# Exploring a minibinder for a MIP18 family-like protein

Our target was a MIP18 family-like domain-containing protein from Chloroflexota.

Target sequence: MVTLAAHTLTRSLMENEAKFTWEIQKTNPEKYNDLIEALSGITDPELGYSITELGLVREIKLTEQGAYVRMILTTPYCPYGPAMLEETRKKVEKTLGVPTTMEFGVEPWTPDMMEDDLFDPEWGLLP

Starting binder: SYNPYYTPREQAYLNMLRHAAFVELLNNGVSDEEIDRALDRAEDYFERHRPQSPEEAARAGKEHAREWVRRLRQ

This is the structural model for those sequences.
Amino acid sequence: MVTLAAHTLTRSLMENEAKFTWEIQKTNPEKYNDLIEALSGITDPELGYSITELGLVREIKLTEQGAYVRMILTTPYCPYGPAMLEETRKKVEKTLGVPTTMEFGVEPWTPDMMEDDLFDPEWGLLP
Amino acid sequence: SYNPYYTPREQAYLNMLRHAAFVELLNNGVSDEEIDRALDRAEDYFERHRPQSPEEAARAGKEHAREWVRRLRQ
């Protein structure tokens, strides 16, 4: 039990250090920088961060039909949600050059989904 | 849209339903005009189905959108 728990914790910490990764980053790493660049221009007007800085894009992968992107919002009350969802799907489709489907995710957003340099659990959002 | 008669949870589920419907309509290539029409009717769909979880709300939104697309393609 202790040895298994220690291995589980160590693996979890390593996965957290890598943050989360899109499947396309592993299968097609050459496309990753283009996607980050395209998506970093889409911002949440309420928080002033891009959707990539906030960790809102949860998955991007290629499929036999084209591509798939899954995205969440910081809150269900965000009036800019539809615009960000639409712009994200369009940018992924344009960047990858293939038909792209989107899935809206309903898991709650938490600040630790943000890029590590932007949020400190003890100090909150960093400059 | 805000409805003063919905609790915050109900409003959250309605918004999730609308977002899921919006995304499903986009995936099906539906025009902006028809998307607006479908979303205007999303509250009626919410009232009839009253989803009780975020997952149910998203599923309801997808189904509302799929029913709308089926009618458009008849």

Every structure and binding outcome here was computed, not measured.

## Mutant 1

We began with the starting binder as our baseline, putting methionine in place of Gln11, valine in place of Pro54 and leucine in place of Glu55. Gln11 had touched target Tyr77, and the other two target Val106. Predicted binding fell sharply. No reliable pose emerged, so contacts could not explain why.

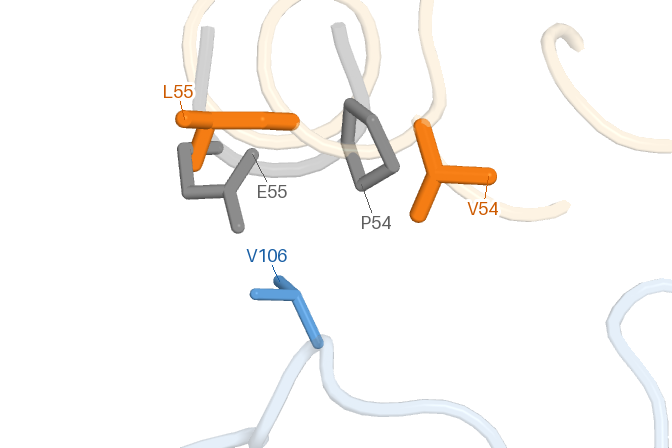
Binder Val54 and Leu55 near target Val106, with old side chains gray, new ones orange and target residues blue. Dashes in these pictures mark polar contacts in a single prediction; a bond that most other predictions lack is treated as absent in the text.

## Mutant 2

Next came serine in place of Asn27, aspartate in place of Glu55 and threonine in place of Lys62. On the target, Asn27 had hydrogen-bonded to Met102's backbone, Glu55 had touched Val106, and Lys62 had formed a salt bridge with Glu103. The mutant badly underperformed the baseline in prediction. Perhaps the shorter side chains could not reach their partners.

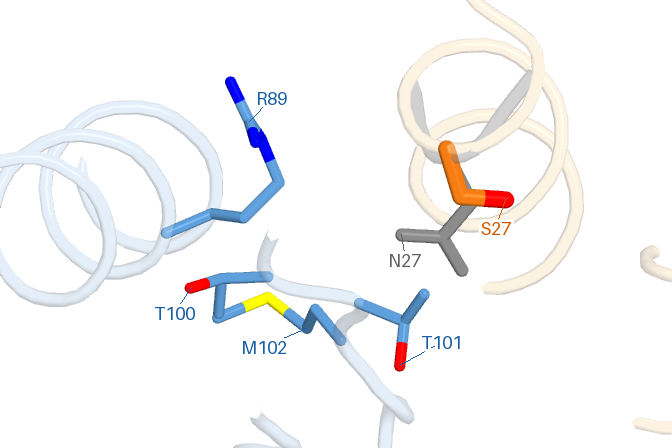
Binder Ser27, overlaid on the baseline pose, near target Thr101 and Met102.

## Mutant 3

Here we had valine in place of Asn15, which had hydrogen-bonded to target Pro76's backbone, and methionine in place of Val23, which had nestled against target Leu85, Met102 and Glu103. Computed binding was much weaker. Valine's side chain cannot form hydrogen bonds, and methionine may have been too long.

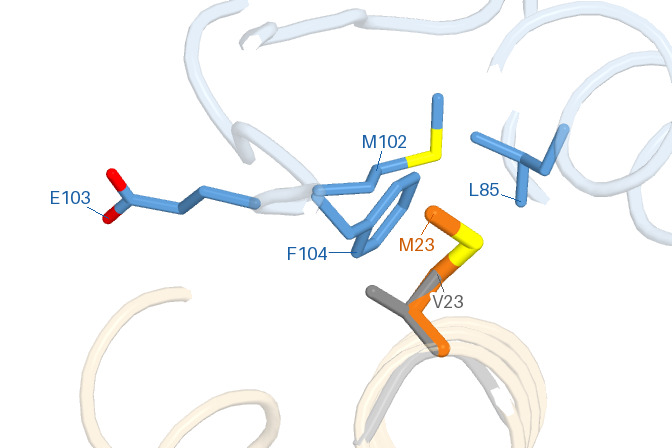
Binder Met23, overlaid on the baseline pose, near target Leu85, Met102 and Glu103.

## Mutant 4

This mutant carried aspartate in place of Val23, beside target Leu85 and Met102, and tyrosine in place of Pro54, beside target Val106. In the model, it looked like a far worse binder than the baseline. Burying a charge among hydrophobic neighbors was one plausible cost.

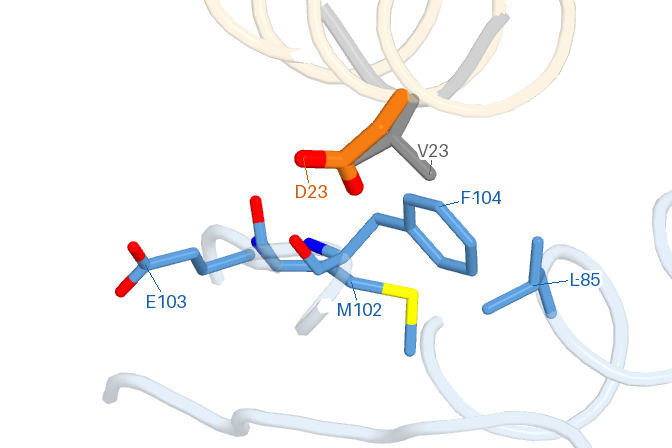
Binder Asp23, overlaid on the baseline pose, near target Leu85 and Met102.

## Mutant 5

Tryptophan in place of Asn15 and serine in place of Asn27 changed the residues bonded to the target backbone at Pro76 and Met102. This was predicted to be much the weaker binder. The asparagines' hydrogen bonds may have held the binder's first helix in register.

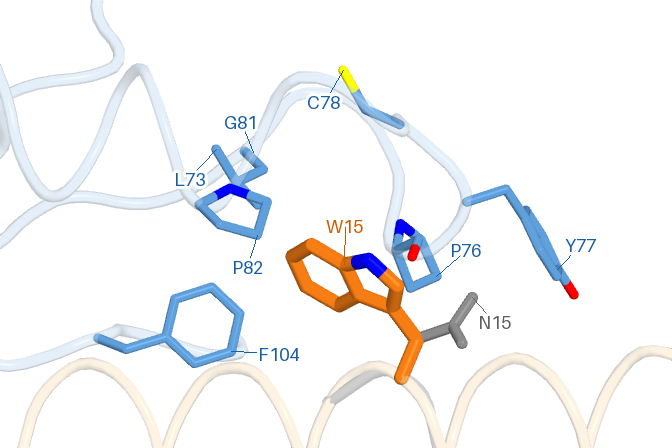
Binder Trp15, overlaid on the baseline pose, near target Pro76 and Tyr77.

## Mutant 6

We then tried methionine in place of His19, which had touched target Leu73, Pro82 and Phe104, and tryptophan in place of Val23, next to target Leu85. The mutant was expected to attach far less firmly. Tryptophan may have overfilled valine's space, though it was not tested alone.

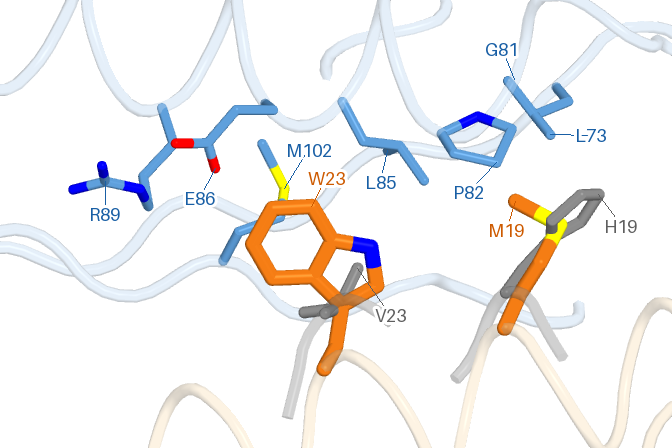
Binder Met19 and Trp23 near target Leu73, Pro82, Leu85 and Met102.

## Mutant 7

This one combined histidine in place of Arg9, methionine in place of Val23 and lysine in place of Asn27. Arg9 had only grazed target Tyr77, while the others had met the target strand around Met102. Modelled binding dropped steeply, possibly through crowding and a lost hydrogen bond along that strand.

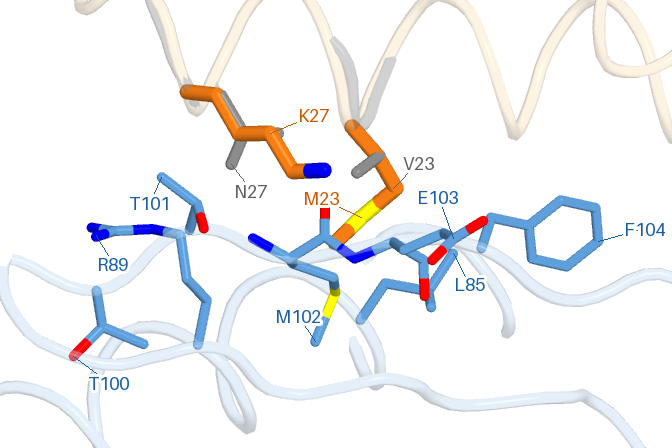
Binder Met23 and Lys27, overlaid on the baseline pose, near target Leu85, Thr101 and Met102.

## Mutant 8

Next were valine in place of Pro8, leucine in place of Ala12 and lysine in place of Leu26. Pro8's backbone had hydrogen-bonded to target Tyr77, Ala12 had rested on target Pro76 and Tyr77, and Leu26 on target Glu86. The prediction fell far short of the baseline. Leucine might have pushed the target's loop away.

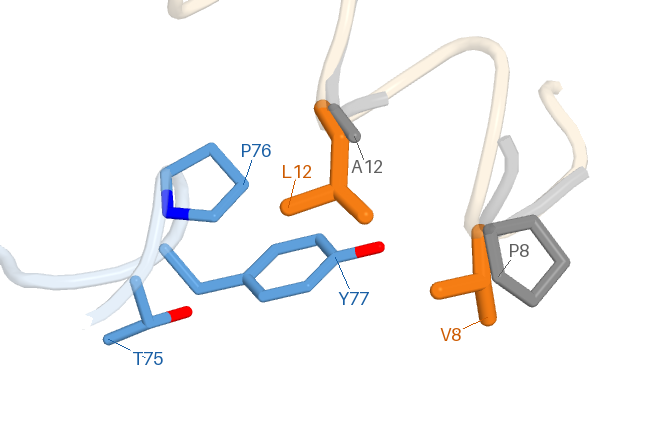
Binder Val8 and Leu12, overlaid on the baseline pose, near target Pro76 and Tyr77.

## Mutant 9

We put tyrosine in place of both Ala12 and Lys62, and methionine in place of Asn27. Their target partners had included Pro76, Glu103 and Met102, respectively. Predicted binding was far weaker. Added bulk at the target's loop, or the loss of two polar links, could have been responsible.

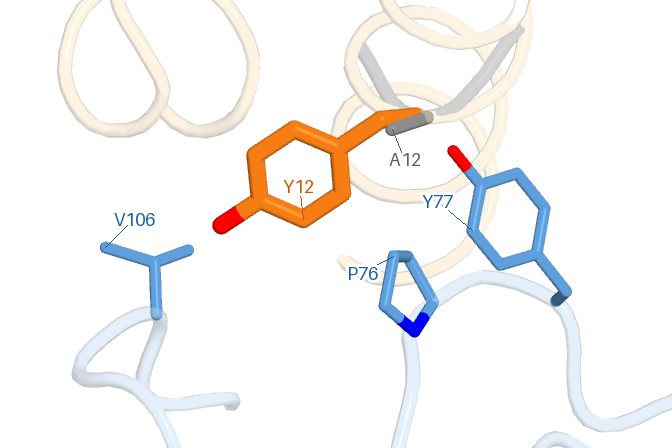
Binder Tyr12, overlaid on the baseline pose, near target Pro76 and Tyr77.

## Mutant 10

Then came lysine in place of Leu26 and serine in place of both Asp32 and Ala58. Leu26 had touched target Glu86, Asp32 had held a like charge near it, and Ala58 had brushed target Val106. Computationally, this looked like a much poorer binder. The charge changes seemed sensible, but perhaps leucine's packing mattered more.

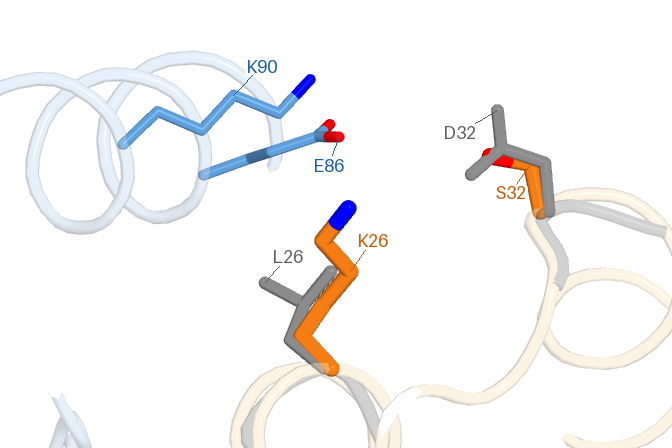
Binder Lys26 and Ser32, overlaid on the baseline pose, near target Glu86 and Lys90.

## Mutant 11

Still working from the starting binder, we put valine in place of Pro8, leucine in place of Met16 and phenylalanine in place of Val23. Met16 had contacted target Pro76, Phe104 and Val106, with Pro8 at target Tyr77 and Val23 at target Leu85. The mutant was modelled as by far the weaker binder. Bulk at position 23 was again a suspect.

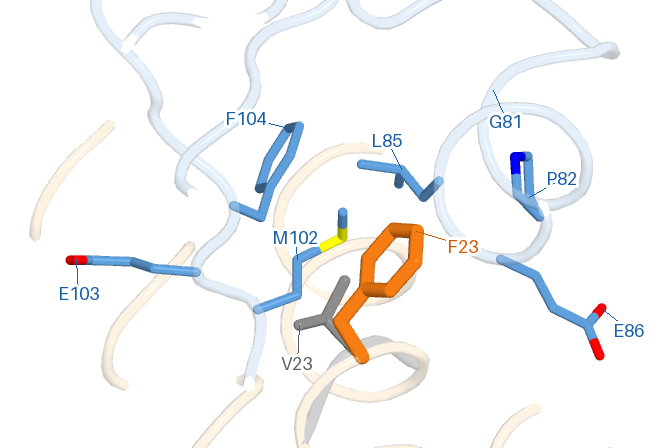
Binder Phe23, overlaid on the baseline pose, near target Leu85, Met102 and Phe104.

## Mutant 12

This mutant had glutamate in place of Phe22 and isoleucine in place of Leu26. Both originals had leaned on target Glu86, and Phe22 also on target Pro82. It was predicted to hold on much less firmly. Trading an aromatic ring for an acid probably cost packing and repelled Glu86.

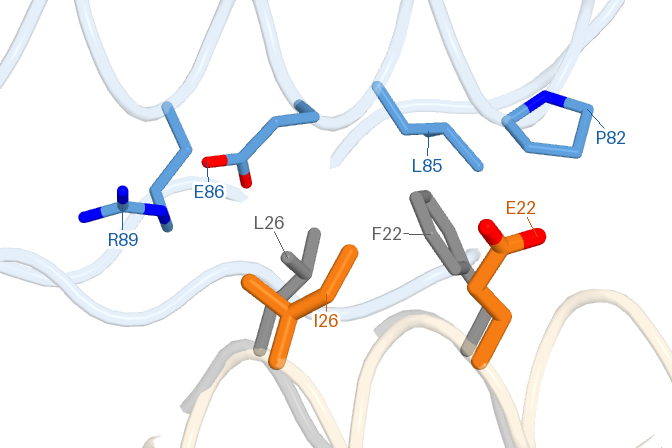
Binder Glu22 and Ile26 near target Pro82 and Glu86.

## Mutant 13

We next tried threonine in place of Arg9, tyrosine in place of Phe22 and arginine in place of Ala58. Phe22 had covered target Pro82 and Glu86, while the others had skimmed target Tyr77 and Val106. Computed binding was greatly reduced. There may have been no room for the hydroxyl or the long arginine.

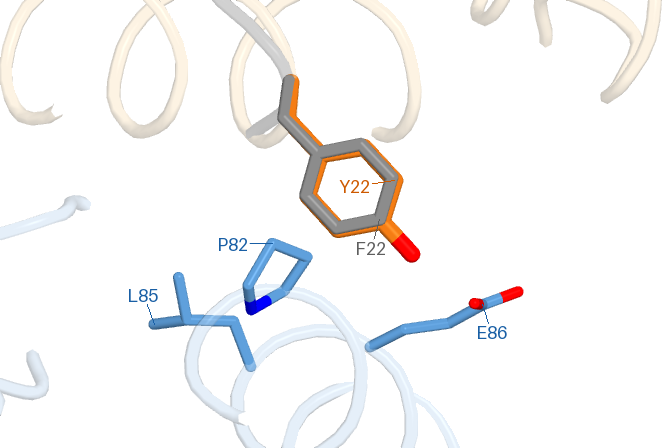
Binder Tyr22, overlaid on the baseline pose, near target Pro82 and Glu86.

## Mutant 14

Here tryptophan in place of Asn15 joined tyrosine in place of both Phe22 and Leu26. Asn15 had bonded to target Pro76, and the others had touched target Glu86. In prediction, the mutant trailed the baseline by a wide margin. Three larger side chains may have kept the helix from seating.

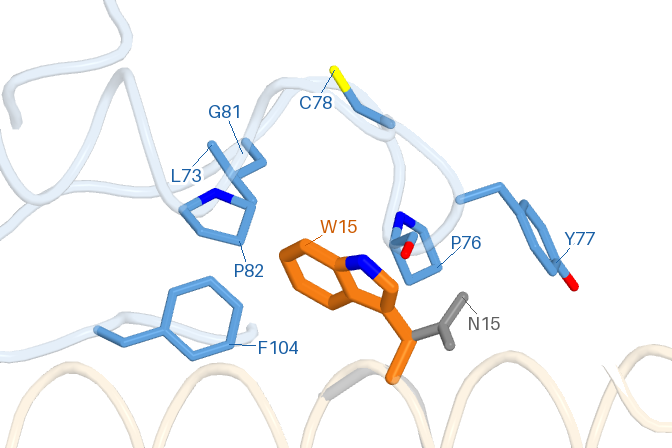
Binder Trp15, overlaid on the baseline pose, near target Pro76, Tyr77 and Cys78.

## Mutant 15

We put glutamine in place of both Ala20 and Ala58, and tyrosine in place of Phe22. The alanines had lightly brushed target Phe104 and Val106, and Phe22 had lain against target Pro82 and Glu86. Expected binding was much weaker, perhaps through crowding. Like every mutant so far, it gave no trustworthy pose and left the baseline unchanged.

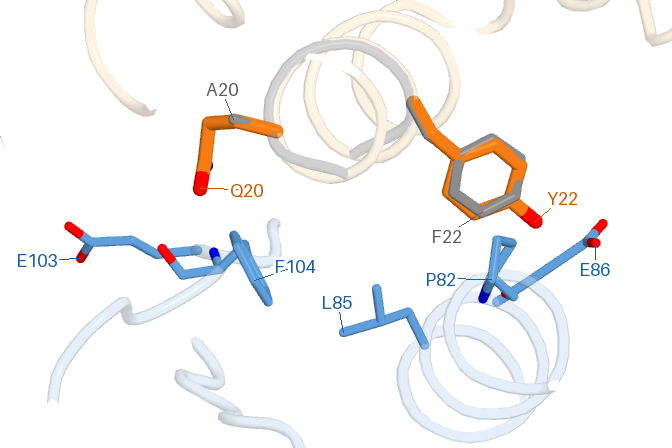
Binder Gln20 and Tyr22, overlaid on the baseline pose, near target Pro82, Glu86 and Phe104.

## Mutant 16

Next came isoleucine in place of Gln11, beside target Tyr77, and methionine in place of His19, among target Leu73, Pro82 and Phe104. In the model, this looked like a better binder, and it became the baseline.

Both positions kept their partners, while Met19 added target Gly81 and binder Leu26 gained target Arg89. Methionine probably suited the hydrophobic patch better than polar histidine, although neither substitution was isolated. Its presence here also pointed to Trp23 as mutant 6's likelier problem.

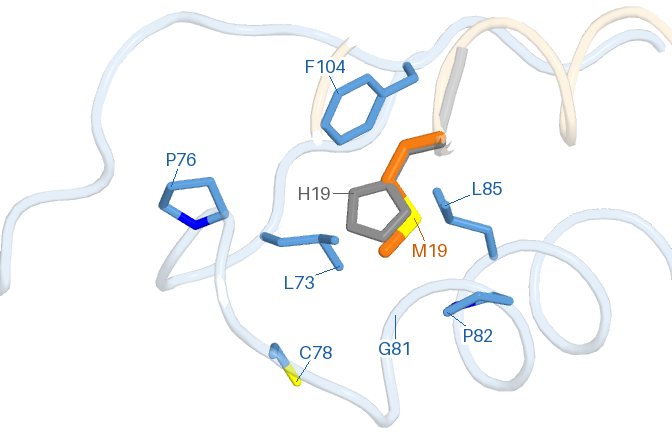
Binder Met19 near target Leu73, Gly81, Pro82 and Phe104.

## Mutant 17

On that baseline, we put glutamine in place of Ile11, phenylalanine in place of Met19 and tyrosine in place of Phe46. Ile11 had touched target Tyr77, and Met19 target Leu73, Gly81, Pro82 and Phe104. Phe46, in the second helix, had made no lasting target contact. This was predicted to be the stronger binder, and all three substitutions were kept.

Gln11 still met Tyr77, and Tyr46 found no steady partner. Phe19 gave up Gly81 but added target Pro76 and Leu85, while binder Leu26 lost target Arg89. The ring plausibly filled the hydrophobic patch more completely, though the other substitutions may have contributed.

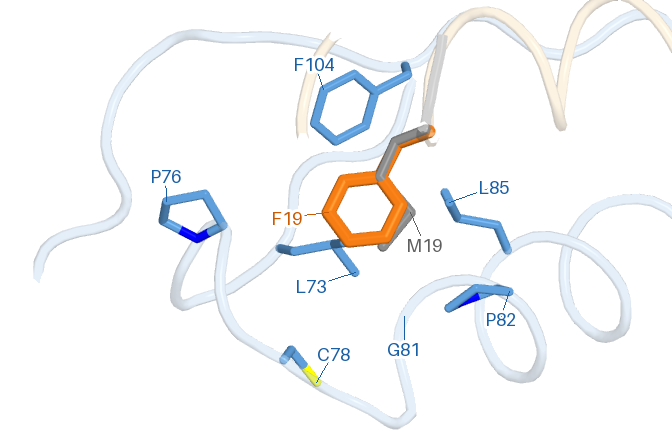
Binder Phe19 near target Leu73, Pro76, Pro82, Leu85 and Phe104.

## What the predictions favored

Mutant 17 was the best design overall: SYNPYYTPREQAYLNMLRFAAFVELLNNGVSDEEIDRALDRAEDYYERHRPQSPEEAARAGKEHAREWVRRLRQ

Its modelled interface was confident, and its predicted binding far surpassed the starting binder's. Only two differences remained: phenylalanine in place of His19 and tyrosine in place of Phe46.

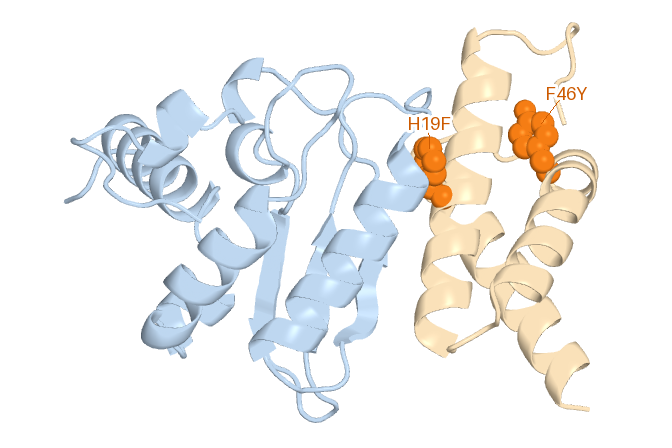
The final complex, with the target pale blue, the binder pale orange and side chains differing from the start as orange spheres.

So what did this target want? The predictions favored a first helix with a hydrophobic side chain at its central position 19, phenylalanine in the best design, supported by Met16, Phe22, compact Val23 and Leu26. Binder Pro8, Gln11 and small Ala12 met the target's loop around Tyr77, while binder Asn15 and Asn27 hydrogen-bonded to the target's backbone. From the third helix, Pro54 and Glu55 touched target Val106, and positive Lys62 paired with target Glu103.

The predictions disfavored mutants with bulk at binder position 12, bulk or charge at 23, tyrosine or glutamate at 22, or replacements for Asn15, Leu26, Asn27 or Lys62. Because substitutions always came in groups, each of these warnings remained an inference.